# Design review: a minibinder for tubulin-specific chaperone A

The target was tubulin-specific chaperone A from Drosophilinae.

Target sequence: MSRRRIATMSTAEGTSLRNAEGIRKFTNSMDPRLDQLVVYSSVLEHLLQQKRHFEQERDTEQLRLERFRCEGVKDNRIRVQMQVVKKVQSMLPNIVFKLRNEYDKFDRFLHREKGLQNINLSLYDKGLQLLNLCKKNLEQTL

Starting binder sequence: MSEAERRREMKRLFKEGLKKTKLSKAIKKRIARIGMFVYELNKDSLTSKKSLAELAKTFFKIV

Modelled complex:
Amino acid sequence: MSRRRIATMSTAEGTSLRNAEGIRKFTNSMDPRLDQLVVYSSVLEHLLQQKRHFEQERDTEQLRLERFRCEGVKDNRIRVQMQVVKKVQSMLPNIVFKLRNEYDKFDRFLHREKGLQNINLSLYDKGLQLLNLCKKNLEQTL
Amino acid sequence: MSEAERRREMKRLFKEGLKKTKLSKAIKKRIARIGMFVYELNKDSLTSKKSLAELAKTFFKIV
């Protein structure tokens, strides 16, 4: 196991930034499990952001539909808005499916690779926090 | 955007984000490789410059 932080170890500069600390410790180990940890975390964060984005769009378009109905907008306009809501809603099943699948993979990975916390506690704990956030988000979706 | 255009833009975004860091060239290359792997896993949903920028932003929050 080799150490690679001599050139990047200007230690005082990075202590106030979460990313700088994680990057510095990440570079101290060439362990490919740390790479995989970053991959799982990045994929889950992306899927969670996508889910939140389309849920927000769905809610926005549903409120617009309710406003159209209350204001007595023409039936054709209401039908068009219903199709907009349906289109946005159609984005969610695939995202939720992928999020559940990647959640299960990451959960198994973190359980299997608990030794990573001894190598990079910051990234490992961030991964656990993200996993719990995804779990709660998925439970609310049901 | 074509797949080639998306891949090229994604590489540019990762390179740009790493340019601001004081990391060695070898470490920047490792991080960019990981970033491109994350891109490949998500590329079906990454169809616009905006979506690519959001992936880069999310990735650098983690790394």

Every structure and binding outcome here is a computed prediction, with no experimental measurement behind it.

## 1. Leucine in place of Arg30

Given leucine in place of the binder's Arg30, the model expected greatly diminished binding. From the second helix, the arginine had formed a salt bridge with the target's Asp35, hydrogen-bonded to the backbone of Phe26 and Ser29, and rested against Phe26 and Met30. Leucine's side chain can make neither polar interaction, which probably explains why the binder adopted another pose, with Leu30 against the target's Asn94 and Ile95. The starting design remained the running best.

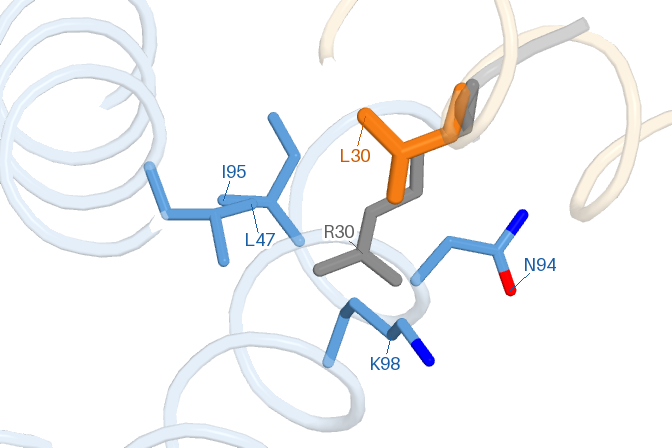
Leucine (orange) in place of Arg30 (gray, old binder overlaid on the new pose), with target Leu47, Asn94, Ile95 and Lys98 in blue. Dashes in these pictures mark polar contacts in a single prediction; the text follows the consensus of the predictions, so the two can differ.

## 2. Methionine in place of Arg30

With methionine in place of the binder's Arg30, predicted binding deteriorated sharply relative to the running best. The pose changed, and the methionine found no lasting contact. It is long and flexible like arginine but uncharged, so reach alone did not appear sufficient.

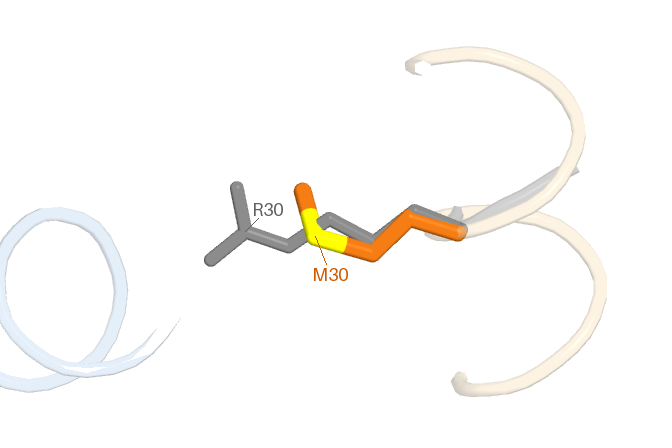
Methionine in place of Arg30, with the old binder overlaid on the new pose and no target residue near enough to draw.

## 3. Arginine in place of Lys22

Against the running best, arginine in place of the binder's Lys22 likely tied on predicted binding. Neither residue held a steady target contact from this loop, and the positive charge was conserved. Elsewhere, the binder's Arg30 stopped touching the target's Met30, at no evident cost. The substitution was not kept.

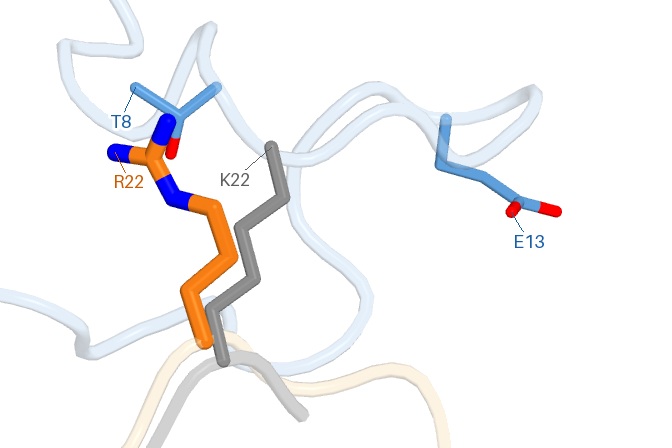
Arginine in place of Lys22, with target Thr8 and Glu13.

## 4. Arginine in place of Ile27

Given arginine in place of the binder's Ile27, the model expected essentially unaltered binding. Arginine preserved isoleucine's packing against the target's Thr27 and added a hydrogen bond to that residue's backbone. The binder's Ile31 also reached Thr27, and its Val63 reached the target's Phe26. These additions brought no clear advantage, perhaps because ordering and partly desolvating an arginine has a cost. Ile27 stayed.

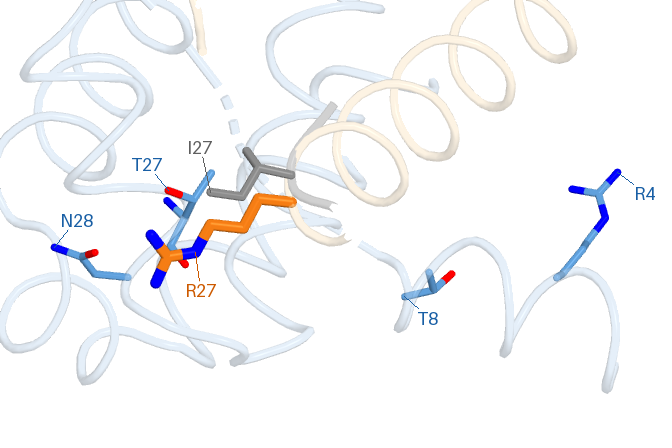
Arginine in place of Ile27, with target Arg4, Thr8, Thr27 and Asn28.

## 5. Histidine in place of Leu55

For histidine in place of the binder's Leu55, predicted binding fell below that of the running best. Leucine, on the third helix, had lain against the target's His46; histidine made no steady contact, and the binder docked differently. A more polar ring was probably a poor replacement for that nonpolar surface.

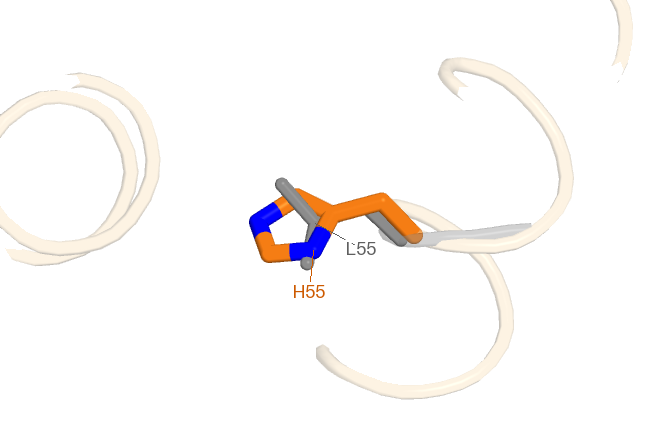
Histidine in place of Leu55, with the old binder overlaid on the new pose and no target residue within drawing range.

## 6. Aspartate in place of Ser24

Against the running best, aspartate in place of the binder's Ser24 likely won on predicted binding. Neither side chain engaged the target consistently, so the contacts did not explain the gain. The position lies in the loop leading into the second helix, and aspartate might have stabilized the start of that helix. This variant became the running best.

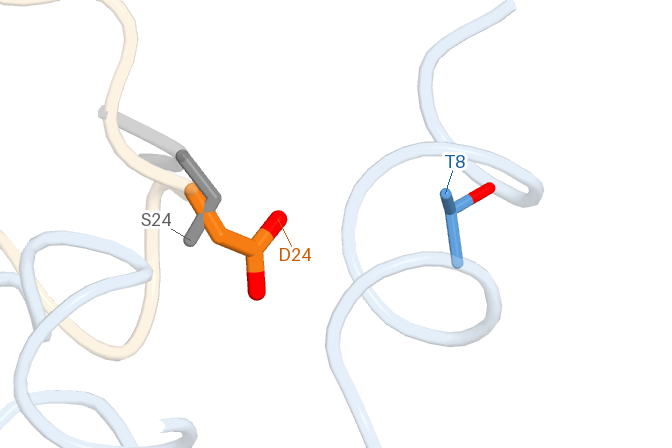
Aspartate in place of Ser24, with target Thr8.

## 7. Aspartate in place of Ile27

Given aspartate in place of the binder's Ile27, the model expected much weaker binding. Where isoleucine had packed against the target's Thr27, this variant yielded no reliable pose at all. Since arginine had been tolerated, charge as such was unlikely to be the problem. Aspartate's negative sign, scant nonpolar surface or weaker helix preference could each have contributed.

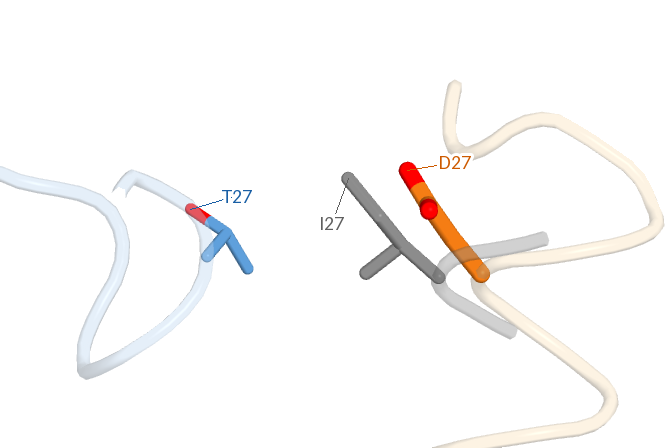
Aspartate in place of Ile27, overlaid on the earlier design's pose, with target Thr27.

## 8. Threonine in place of Val63

With threonine in place of the binder's Val63, predicted binding deteriorated severely. In the running best, this terminal valine rested on the target's Phe26; the variant could not be placed with confidence. Threonine has nearly the same shape but exchanges a methyl for a hydroxyl, suggesting that the site needed a nonpolar surface.

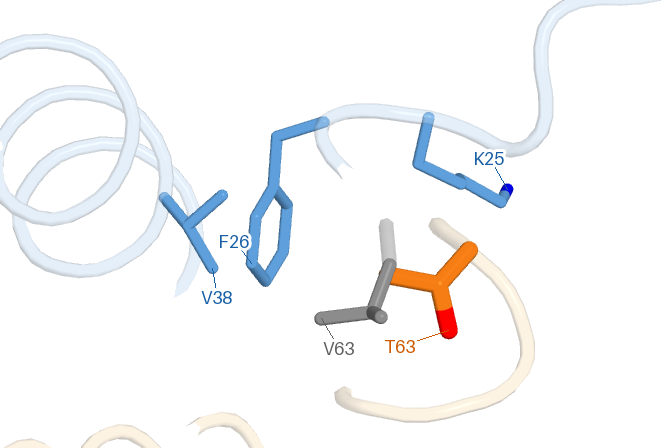
Threonine in place of Val63, overlaid on the earlier design's pose, with target Lys25, Phe26 and Val38.

## 9. Tyrosine in place of Val63

Against the running best, tyrosine in place of the binder's Val63 likely lost on predicted binding, by a wide margin. It retained contact with the target's Phe26 and also reached Ile23 and Val38, but the pose shifted. The ring may have fitted only by displacing the binder. Together with threonine, it pointed to a preference for a compact, nonpolar side chain.

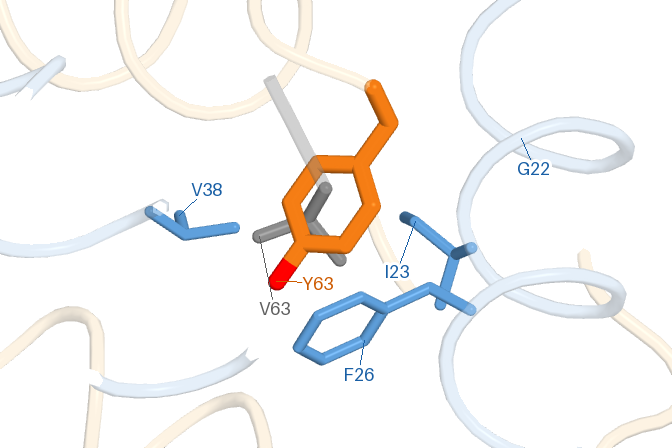
Tyrosine in place of Val63, with the old binder overlaid on the new pose, beside target Gly22, Ile23, Phe26 and Val38.

## 10. Valine in place of Asn42

Given valine in place of the binder's Asn42, the model expected improved binding. Asparagine, on the second helix, had touched the target's His46 without a steady hydrogen bond. Valine kept that contact and added the target's Val43, plausibly replacing an underused polar group with useful hydrophobic packing. This variant, which also carried Asp24, became the running best.

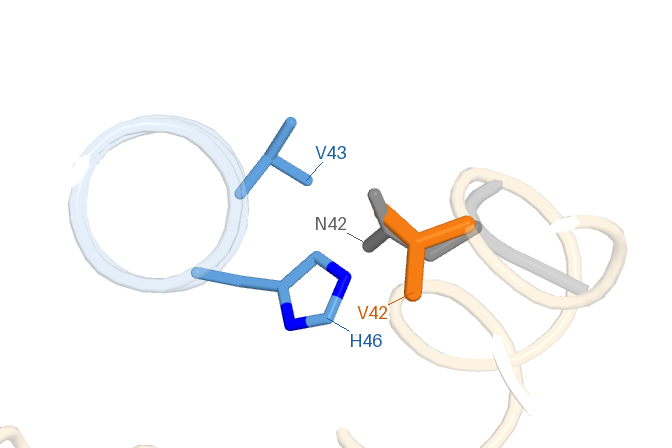
Valine in place of Asn42, with target Val43 and His46.

## 11. Threonine in place of Ser45

For threonine in place of the binder's Ser45, predicted binding persisted about unchanged. Threonine conserved serine's hydroxyl and the hydrogen bond to the target's His46, while its backbone gained a bond to Gln50. The binder's Asp44 also acquired a hydrogen bond to the target's Asn94 and a salt bridge with Lys98. Such polar contacts may have done little more than replace interactions with water. Ser45 was retained.

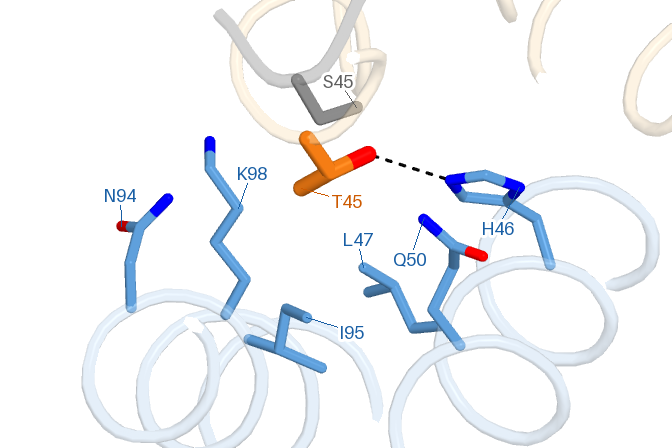
Threonine in place of Ser45, with target residues including His46, Gln50, Asn94 and Lys98.

## 12. Lysine in place of Arg6

Against the running best, lysine in place of the binder's Arg6 likely drew level on predicted binding. Neither residue made a lasting target contact from the first helix, and both are positive, so little change was reasonable. The substitution was not carried forward.

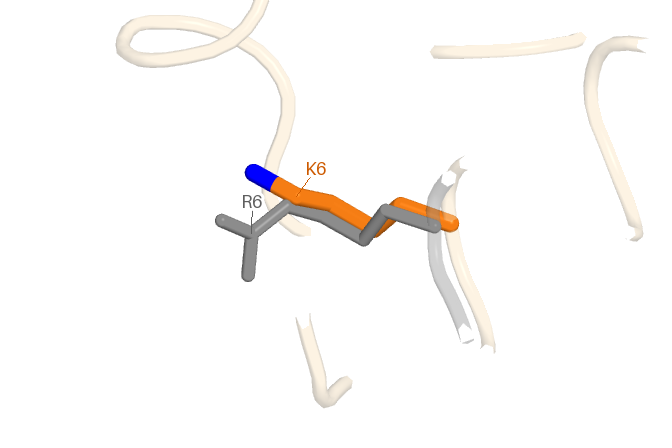
Lysine in place of Arg6, with no target residue close enough to show.

## 13. Glutamate in place of Leu46

Given glutamate in place of the binder's Leu46, the model expected diminished binding. This loop leucine had only grazed the target's His46, and glutamate held no steady contact. However, the binder's Ser45 lost its hydrogen bond to His46, and its Ile31 lost contact with the target's Phe26. Leucine may therefore have mattered mainly by supporting the binder's own shape.

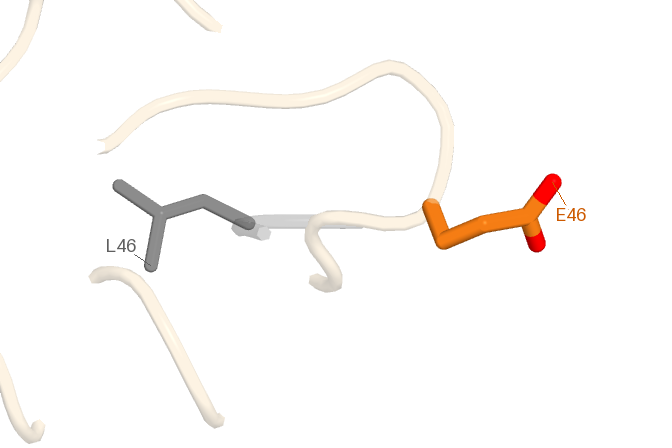
Glutamate in place of Leu46, with the old binder overlaid on the new pose and no target residue near enough to draw.

## 14. Phenylalanine in place of Arg30

With phenylalanine in place of the binder's Arg30, predicted binding dropped far below that of the running best. By this stage, arginine hydrogen-bonded to the backbone of the target's Ser29 and Asp31, still pairing with Asp35 and touching Phe26 and Met30. No dependable pose emerged for the variant. An aromatic ring might suit the last two neighbors, but it could not replace the polar network.

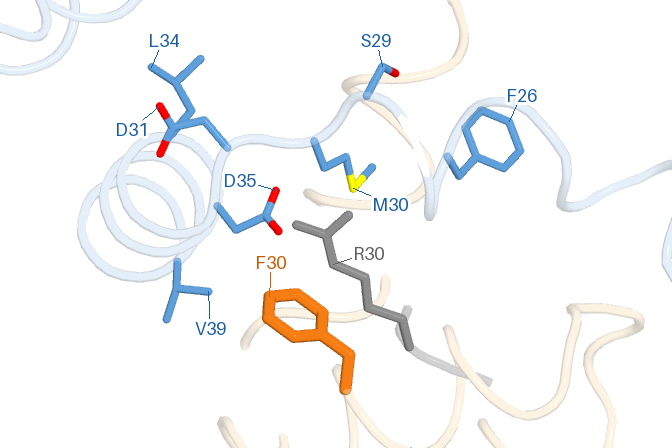
Phenylalanine in place of Arg30, with target residues including Phe26, Ser29, Met30, Asp31 and Asp35.

## 15. Asparagine in place of Arg30

Against the running best, asparagine in place of the binder's Arg30 likely lost heavily on predicted binding. The binder settled in another pose, leaving asparagine without a steady partner. Although it can donate hydrogen bonds, it is short and neutral, and probably could not link the target's loop backbone to Asp35 as arginine had.

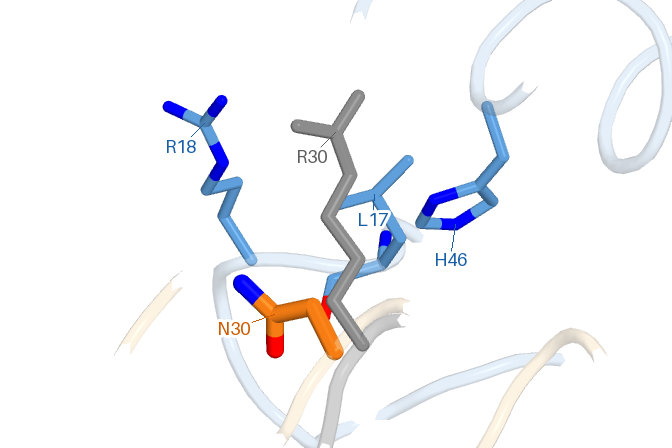
Asparagine in place of Arg30, with the old binder overlaid on the new pose, beside target Leu17, Arg18 and His46.

## 16. Arginine in place of Val38

Given arginine in place of the binder's Val38, the model expected greatly reduced binding. Valine had sat against the target's Val39 and Ser42, midway along the second helix's contact face. The variant's placement was uncertain, plausibly because this snug site could accommodate neither the bulk nor the charge.

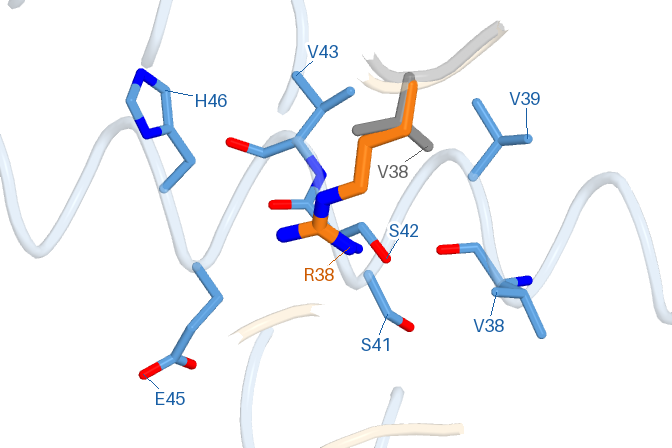
Arginine in place of Val38, overlaid on the earlier design's pose, with target residues including Val39, Ser42 and Val43.

## 17. Leucine in place of Ile62

For leucine in place of the binder's Ile62, predicted binding deteriorated relative to the running best. Both isomers packed from the third helix against the target's Ser41 and Ser42, so the contacts alone did not account for the loss. Isoleucine's branching may simply have fitted more closely.

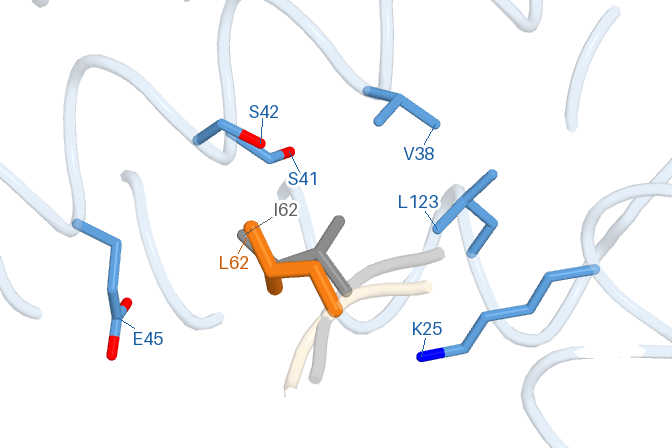
Leucine in place of Ile62, with target residues including Val38, Ser41, Ser42 and Glu45.

## 18. Asparagine in place of Val38

Against the running best, asparagine in place of the binder's Val38 likely fell far behind on predicted binding. No trustworthy pose replaced the one in which valine met the target's Val39 and Ser42. Asparagine is close to valine in size, so bulk could not explain both this result and arginine's; burying a polar group was the likelier common problem.

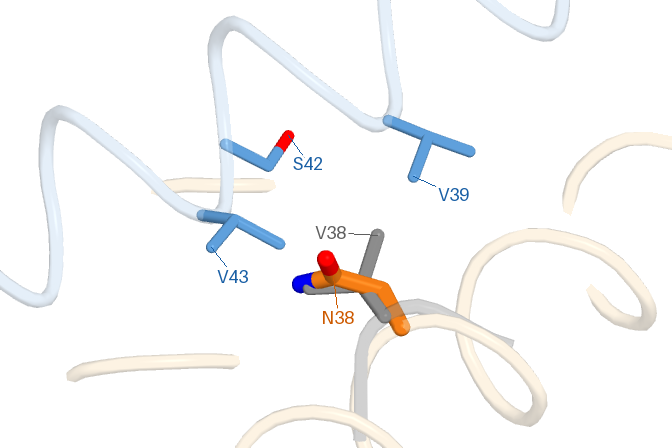
Asparagine in place of Val38, overlaid on the earlier design's pose, with target Val39, Ser42 and Val43.

## 19. Tryptophan in place of Arg30

Given tryptophan in place of the binder's Arg30, the model expected severely diminished binding and could not dock the variant convincingly. Tryptophan offers a broad surface and a hydrogen-bond donor, but no charge to pair with the target's Asp35. Like every other replacement here, it apparently could not reproduce arginine's combination of reach, charge and hydrogen bonding.

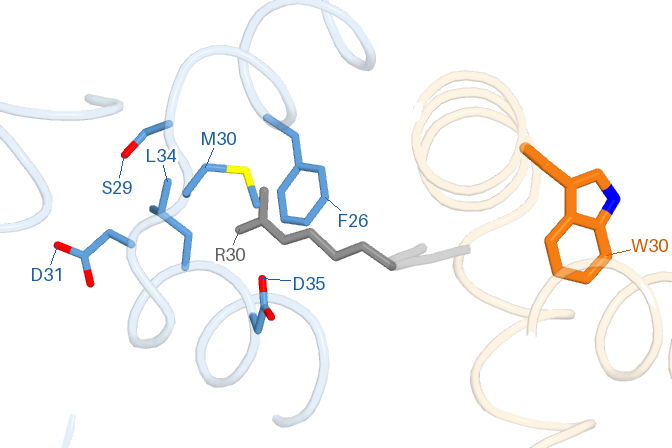
Tryptophan in place of Arg30, overlaid on the earlier design's pose, with target residues including Phe26, Ser29, Asp31 and Asp35.

## The best design

The best design was variant 10, with aspartate in place of Ser24 and valine in place of Asn42. Its interface was modelled with confidence, and its predicted binding was far better than that of the starting design.

Final binder sequence: MSEAERRREMKRLFKEGLKKTKLDKAIKKRIARIGMFVYELVKDSLTSKKSLAELAKTFFKIV

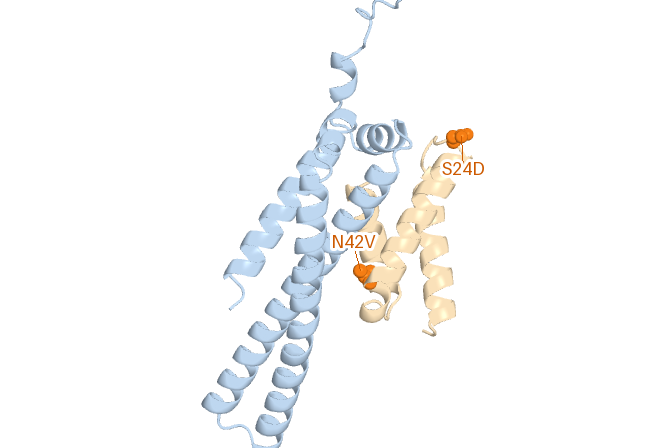
The final complex, with the target in pale blue, the binder in pale orange and the side chains that differ from the start as orange spheres.

## What this target wants from a binder

The predictions favored arginine at binder position 30, pairing with the target's Asp35 and bonding to the backbone of the adjacent loop. Every replacement tried was neutral, and each caused a large predicted loss.

Elsewhere, they mostly favored aliphatic side chains of the right shape: binder Val38 against target Val39 and Ser42, Val42 against Val43 and His46, Leu55 against His46, Ile62 against Ser41 and Ser42, and Val63 against Phe26. The binder's Leu23, Ile31, Ile34, Phe37, Leu41, Thr58 and Phe59 also lined the interface but were never varied. Binder position 27 accepted isoleucine or arginine against the target's Thr27, and position 45 accepted serine or threonine for a hydrogen bond to His46. Asp24 and Leu46 were preferred despite little or no direct contact.

The predictions argued against polar side chains at binder positions 38, 55 and 63, a bulky ring at 63, leucine at 62, and the acidic residues tried at 27 and 46. Additional contacts were not enough in themselves: the favored designs preserved the pose, kept the arginine anchor and covered the target's nonpolar surface with closely fitting side chains.